Our target is a CYTH domain-containing protein from Microvirga, and our binder is a nanobody of 124 residues.

Here is the target: MPVEIERKFLVTSDEWRKPEPGQRYLQGYLCKGEVTVRVRCGAARGFLTIKGGGTGGVRPEFNYEIPLDEAEEMLKLCGRPLIEKVRHEVLHAGNVWQVDEFAGENAGLVLAEVELRHPDEAVMLPEWVGAEVTSDERYRNSRLADAPQGSRLSRQPPEQGPAWNEQAGCAAASMRTSEDIARTMTRSTEQDEAGGAPAPGQWQDAQKEDSTP

And here is the starting nanobody: QVQLQESGGGLVQPGSSLRLSCAASGFISKRDSMHWVRQAPGKGPEWVSSIIIFLDLTNYATSVKGRFSISRDNPSKTLYLQMNSLRPEDSAVYYCAREKGYFSSTNVDDLDYRGQGTQVTVSS

Co-folded model of the target and the binder:
Amino acid sequence: MPVEIERKFLVTSDEWRKPEPGQRYLQGYLCKGEVTVRVRCGAARGFLTIKGGGTGGVRPEFNYEIPLDEAEEMLKLCGRPLIEKVRHEVLHAGNVWQVDEFAGENAGLVLAEVELRHPDEAVMLPEWVGAEVTSDERYRNSRLADAPQGSRLSRQPPEQGPAWNEQAGCAAASMRTSEDIARTMTRSTEQDEAGGAPAPGQWQDAQKEDSTP
Amino acid sequence: QVQLQESGGGLVQPGSSLRLSCAASGFISKRDSMHWVRQAPGKGPEWVSSIIIFLDLTNYATSVKGRFSISRDNPSKTLYLQMNSLRPEDSAVYYCAREKGYFSSTNVDDLDYRGQGTQVTVSS
């Protein structure tokens, strides 16, 4: 089973900062809970990630690159707010650190992660990290999506979008699924009537292409 | 190049409504965001609202949430700001701006301004 082994820290100073620009990400969650389903868009790439339950920085992780246009459509299905961040890669003492500068609802928050080969790997901590938050659920990206830990900017409460079903832990799997489907079908019918028809067979061609290899 | 032109400002009484427009020409990606920013006399620029185009994802400054509404019309490439229940502290020059990429930044220094703005004055 593929696993992610990482340690996570608050960042307390800017000494890590380099002149190179970081990578901008927009991400959201279709499911949050013991199992998370995350969609992430970078500048030219989309990703679908399933993470299992775990403790102490060890979690099952399945990561798939998907077409960017499909990832963007899936972001429309994700619960609000979305996560906006810039990721930087920083070398320190033989380890690659991922430093995430959050924007949007979590603006002002900076977190550092180091991915490990083994749970017991010794890591020399940089001077610019502070408290370790590896086991603090408040700093999981899935939790930051609905309980922000950033500074209080003038930007406020979660935007419109699919509601979370707290008991199901999924936006798309809520007890409102048939009602949501009916509203979506109604909007698609009105959109097609007002503006145009979808391209014939386009979804079928993509499905056949994906299922052929 | 993107060109932006703001309009729809004016002098109004407190409690009134106005609708600002921003006409855009040139290329704007569905992955970009559009913003409204205002600047009152003697003050720095203040972010007001944004929309990420492909999501229709809107955000508002706390000072305007519930009173202002951002929207856009894709065919005409026009951004709107509907301003209701106007207050004297809303008096400012209003600018629209584009931000490239997926972000809805609240940092006005990250925004790409191209227009001259439109004056809104709220006074009894």

We number each chain sequentially, without an antibody scheme. The site on the target includes a helical stretch carrying D69, E72, L75 and K76, strands carrying R24, L26 and E84, and surrounding loops, so it mixes charges with hydrophobic surface. Binding has not been measured; every structure and effect here is a computed prediction. Each variant is built on the running best, initially the starting nanobody, and compared with it.

## Variant 1: L55E

We begin in CDR2 with L55E, which hurts predicted binding badly. The leucine rests against the target's K76, and with glutamate the model cannot place the nanobody reliably. You might expect an acid to pair with that lysine, but the useful contact is probably with the lysine's hydrocarbon stem.

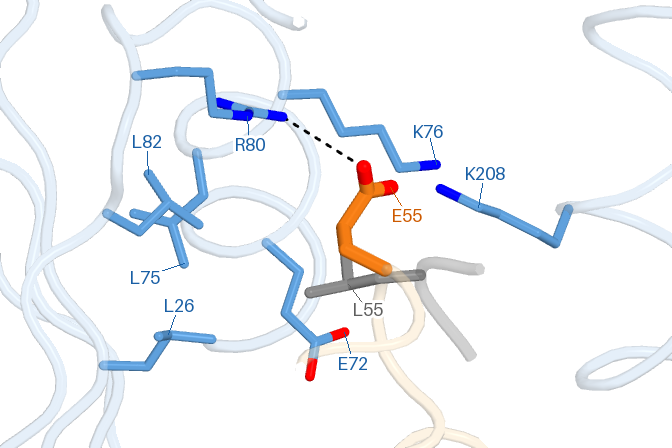
L55E near target L75 and K76, with the old side chain gray, the new one orange and target residues blue. Only one of the repeated predictions is pictured each time, with dashes for its possible hydrogen bonds; some don't hold up in repeat predictions, and the text doesn't count them.

## Variant 2: T58S

What T58S does, basically, is leave predicted binding as it was. This CDR2 threonine has no steady partner. Serine hydrogen-bonds to the target's Q160 in a shifted pose, to no evident benefit, so we keep threonine.

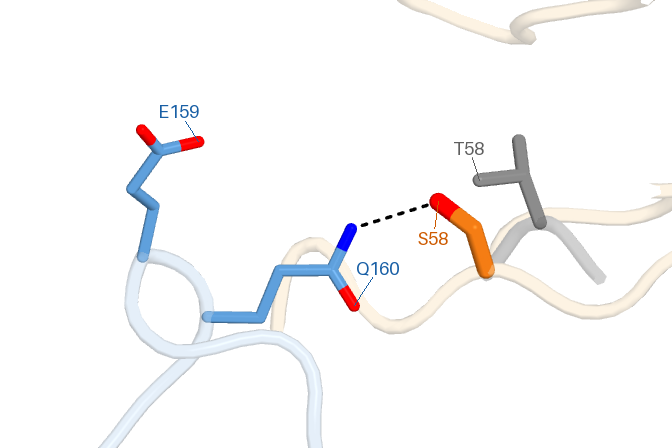
T58S beside target E159 and Q160.

## Variant 3: E99F

Per the model, E99F in CDR3 probably does not alter affinity. A salt bridge to the target's R24 gives way to packing against that same arginine, and as the pose shifts, binder R31 meets target L68. The exchange seems roughly even, and glutamate stays.

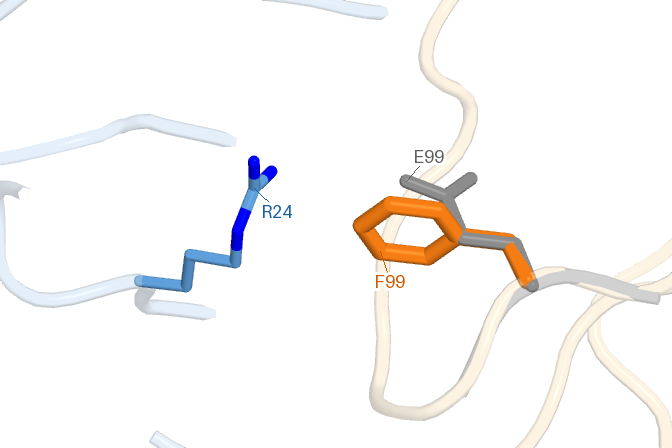
E99F and target R24, with the old binder laid onto the new pose.

## Variant 4: L55I

Introducing L55I into CDR2 raises predicted affinity. Leucine contacts the target's K76, while isoleucine reaches L75 as well. Branching closer to the backbone appears to fit this hydrophobic spot better, even though binder S104 loses a hydrogen bond to target E84. This becomes the running best.

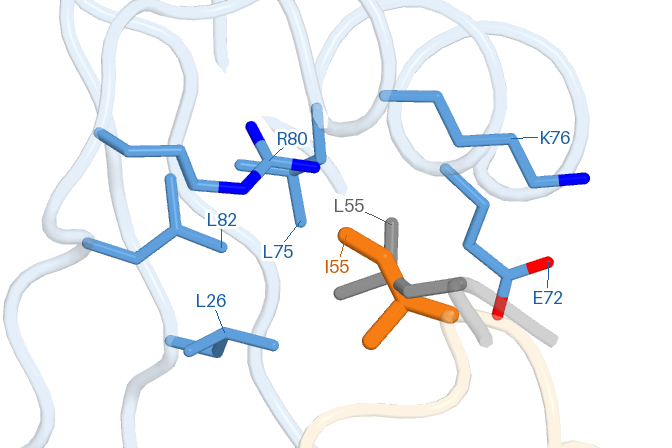
L55I among target E72, L75, K76 and L82.

## Variant 5: K30R

Next we evaluate K30R in CDR1, which neither helps nor hurts modelled binding. Lysine pairs with the target's E72, and arginine spans both D69 and E72. The pose shifts, so that binder S104 regains its bond to target E84 while binder F103 loses touch with it. These changes may cancel, and we retain lysine.

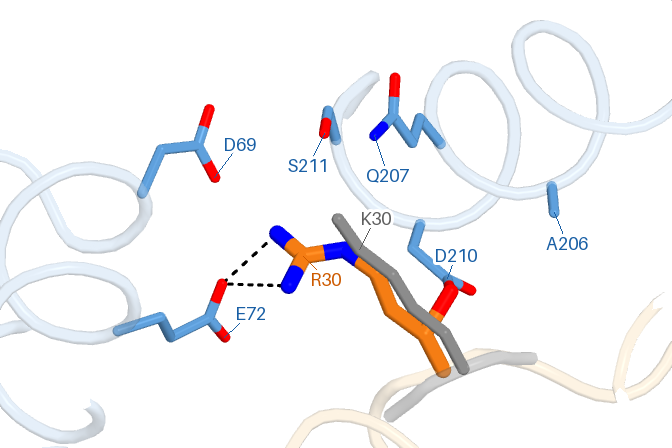
K30R near target D69 and E72, with the old binder laid onto the new pose.

## Variant 6: T58I

T58I essentially leaves expected binding where it is. In the running best, this CDR2 threonine only grazes the target's P157. Isoleucine leans on target Q160, and the adjusted pose restores hydrogen bonds between binder S104 and target E84. Like serine, it brings no clear advantage and is set aside.

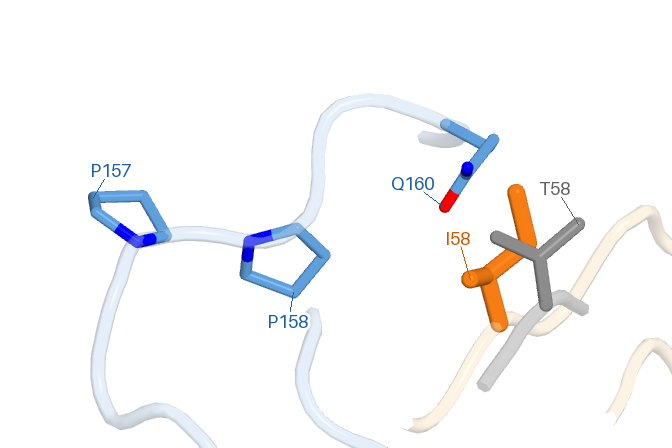
T58I beside target P157, P158 and Q160.

## Variant 7: F103E

According to the model, F103E in CDR3 probably leaves affinity unchanged. Phenylalanine lies across the target's R24, E84, K85, V86 and A103, whereas glutamate touches target A44 in a different pose. The contacts don't explain why leaving that patch costs so little. We keep phenylalanine.

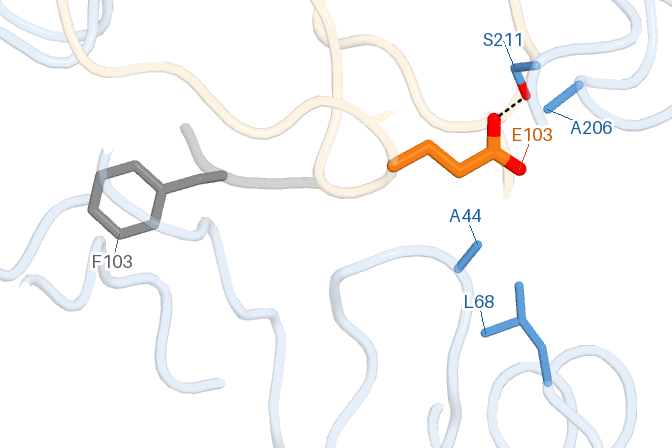
F103E near target A44 and L68, with the old binder laid onto the new pose.

## Variant 8: K100G

Putting K100G into CDR3 keeps predicted affinity about level. Lysine hardly reaches the target's R24, while glycine bonds to it through the backbone. Binder E99 also packs against R24, and binder S104 bonds to target E84. The lysine side chain looks dispensable, but the running best stands.

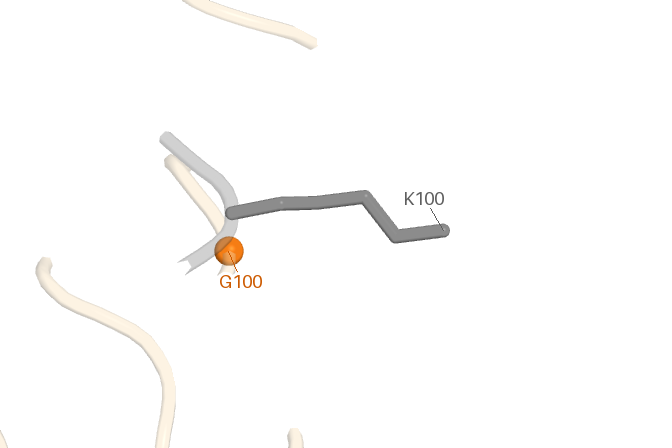
K100G, with no target residue close enough to be drawn.

## Variant 9: F103R

Now we assess F103R, which hurts computed binding severely. The CDR3 ring's broad contact around target V86 is gone, and no dependable pose emerges. Arginine may be repelled by the target's R24 and K85, which would fit with glutamate faring better, albeit in another pose.

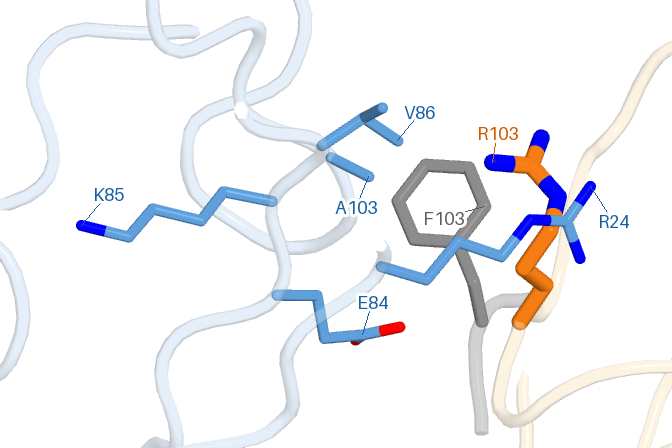
F103R laid onto the earlier pose, near target R24, K85 and V86.

## Variant 10: F54P

What F54P does is sharply reduce predicted binding. This CDR2 phenylalanine sits against the target's L26, E72 and K76, and with proline the model finds no convincing complex. Proline restricts the backbone and removes its amide hydrogen, so it may distort the loop.

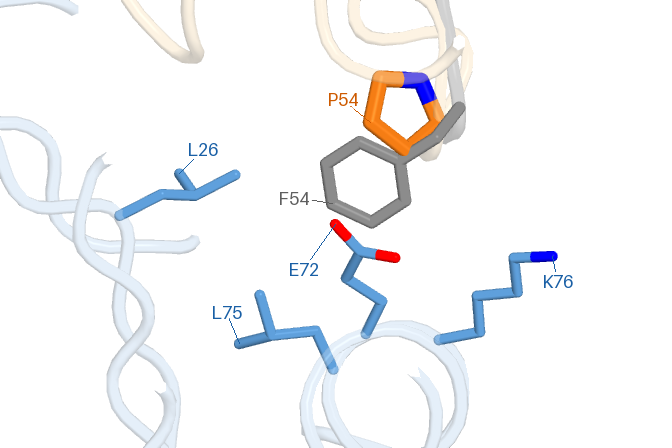
F54P laid onto the earlier pose, near target L26, E72 and K76.

## Variant 11: R31F

Per the model, R31F in CDR1 probably lowers affinity a great deal. Arginine forms salt bridges with the target's D69 and E72 and lies against L68. Phenylalanine cannot pair with those acids, which likely explains why the nanobody's placement becomes uncertain.

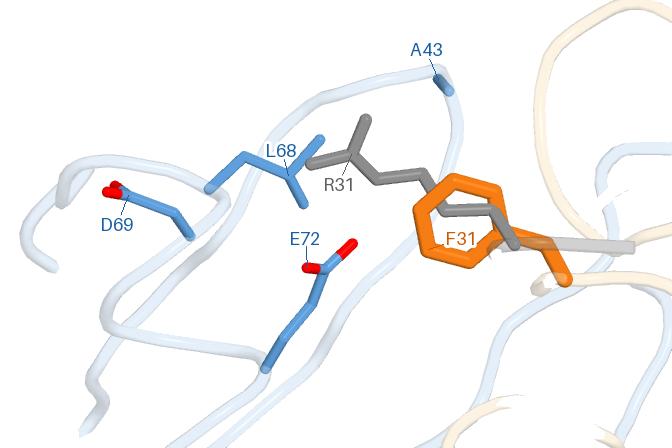
R31F beside target L68, D69 and E72.

## Variant 12: L57M

Introducing L57M into CDR2 leaves modelled affinity much the same. Leucine touches the target's E84, and flexible methionine reaches L82 too. In the shifted pose, binder I52 meets target L26 and the backbone of binder S104 bonds to E84. The added contacts bring no clear gain, so methionine isn't carried forward.

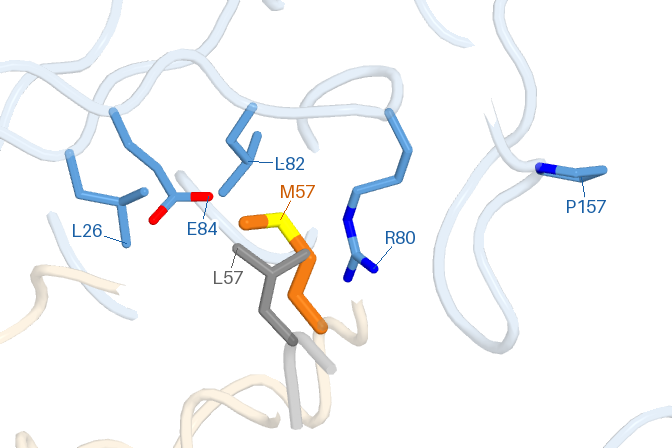
L57M among target L26, L82 and E84.

## Variant 13: R31Y

We return to CDR1 to evaluate R31Y, which greatly hurts predicted binding. Arginine's salt bridges to target D69 and E72 disappear, along with any trustworthy pose. Tyrosine offers a hydroxyl, but that apparently cannot stand in for a positive charge.

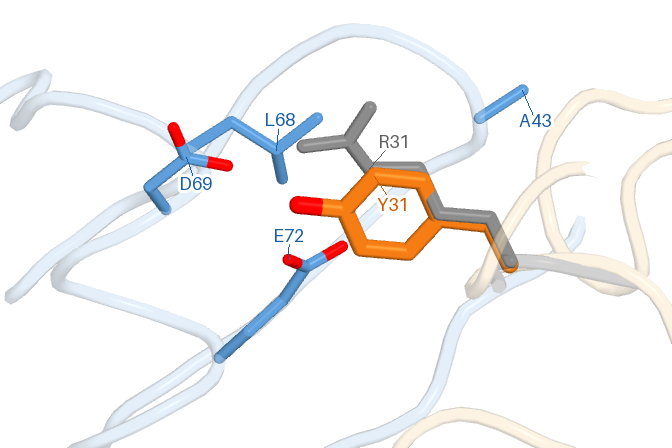
R31Y laid onto the earlier pose, near target L68, D69 and E72.

## Variant 14: S104R

Basically, S104R in CDR3 leaves computed binding as it was. Serine just brushes the target's E84, and arginine makes a salt bridge to it. But the pose shifts, separating binder L57 from E84 and binder Y102 from target L68. Those losses may offset the bridge, and serine stays.

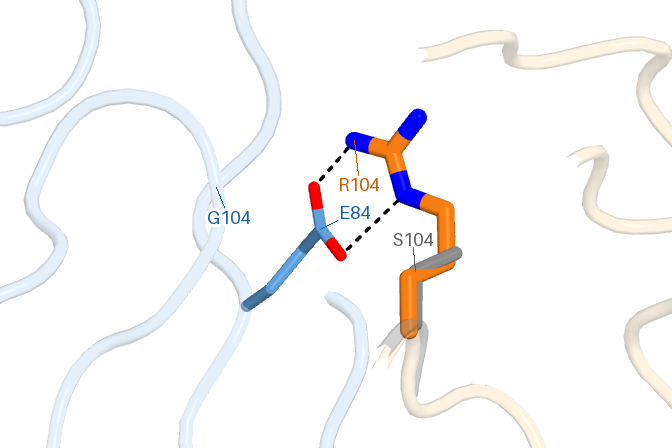
S104R near target E84 and G104, with the old binder laid onto the new pose.

## Variant 15: L57Y

The model says L57Y in CDR2 probably boosts affinity. Where leucine touches the target's E84, tyrosine settles against R80, P81, L82 and P158 and hydrogen-bonds to the backbone of L82. The pose shifts, adding contacts from binder W47, I52 and S104 to target L153, L26 and E84, respectively. Methionine also gains the last two, so the advantage plausibly comes from the broad ring and its hydrogen bond. L57Y joins L55I in the running best.

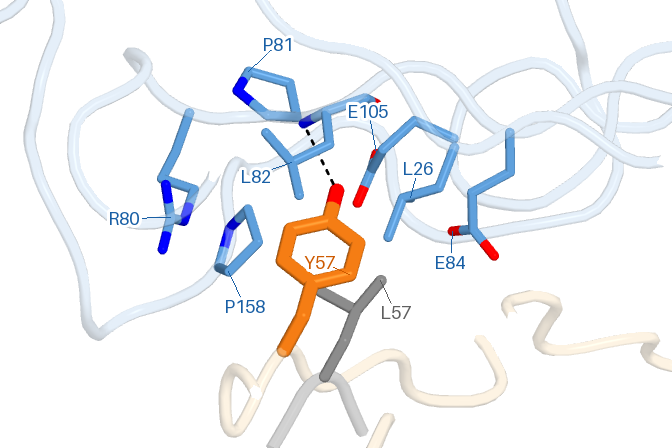
L57Y among target R80, P81, L82 and P158.

## Variant 16: I55E

Placing I55E in CDR2 lowers predicted affinity steeply. Isoleucine's packing against target L75 and K76 is lost, and the model no longer settles on a pose. Glutamate fares poorly here in both backgrounds, suggesting that this spot needs a hydrophobic side chain. We keep isoleucine.

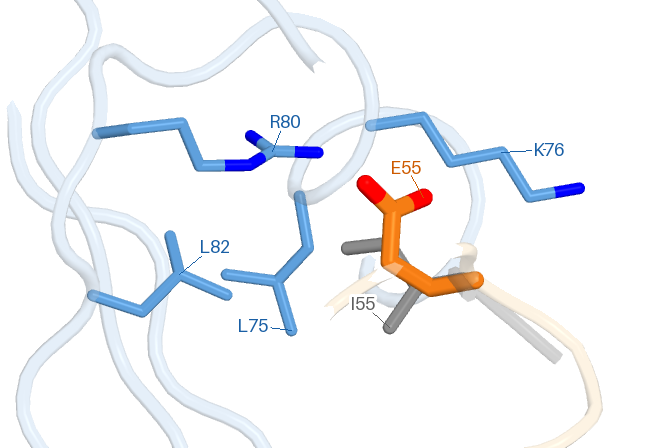
I55E laid onto the earlier pose, near target L75 and K76.

## Variant 17: F54V

We evaluate F54V in CDR2, which helps predicted binding. Phenylalanine contacts the target's L26, E72 and K76, while valine keeps only E72. As the pose shifts, binder F27, I53 and I55 gain contacts with target Q207, W203 and E72, respectively. Binder K30 loses its bridge to E72, and binder W47 and Y57 part from target L153 and P81. A smaller side chain may let the nanobody seat better, without proline's backbone constraint. We carry valine forward.

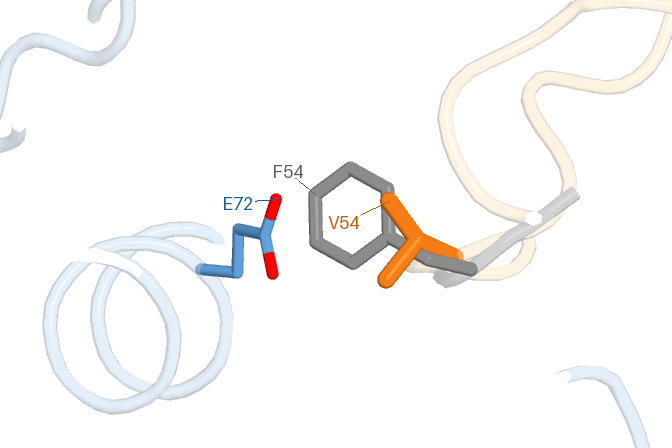
F54V and target E72, with the old binder laid onto the new pose.

## The resulting design

The overall best combines F54V, L55I and L57Y. It is predicted to bind far better than the start, and its interface is modelled with confidence.

Here is its sequence: QVQLQESGGGLVQPGSSLRLSCAASGFISKRDSMHWVRQAPGKGPEWVSSIIIVIDYTNYATSVKGRFSISRDNPSKTLYLQMNSLRPEDSAVYYCAREKGYFSSTNVDDLDYRGQGTQVTVSS

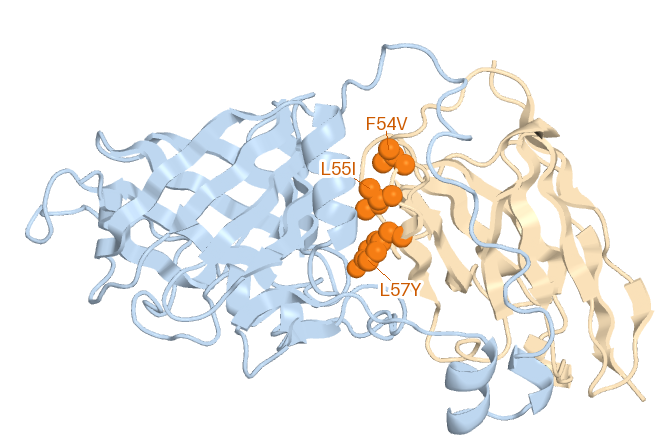
The whole complex, with the target pale blue, the binder pale orange, and the side chains from F54V, L55I and L57Y as orange spheres.

So what does this target want from a binder? In CDR1, the predictions favor arginine at 31, facing the target's acidic D69 and E72. In CDR2, they favor a compact valine at 54, a hydrophobic isoleucine at 55 against target L75 and K76, and a tyrosine at 57 that both packs and bonds to the target's backbone. In CDR3, the aromatic Y102 and F103 cover the target's strands, although Y102 is never varied and glutamate at 103 is tolerated in another pose. Framework residues add contacts around target Q156 and W203, whose importance is untested.

The predictions argue against phenylalanine or tyrosine at binder position 31, proline at 54, glutamate at 55 and arginine at 103. And the mutations tried at 30, 58, 99, 100 and 104 make little difference, which tells us that an extra hydrogen bond or salt bridge need not improve predicted binding.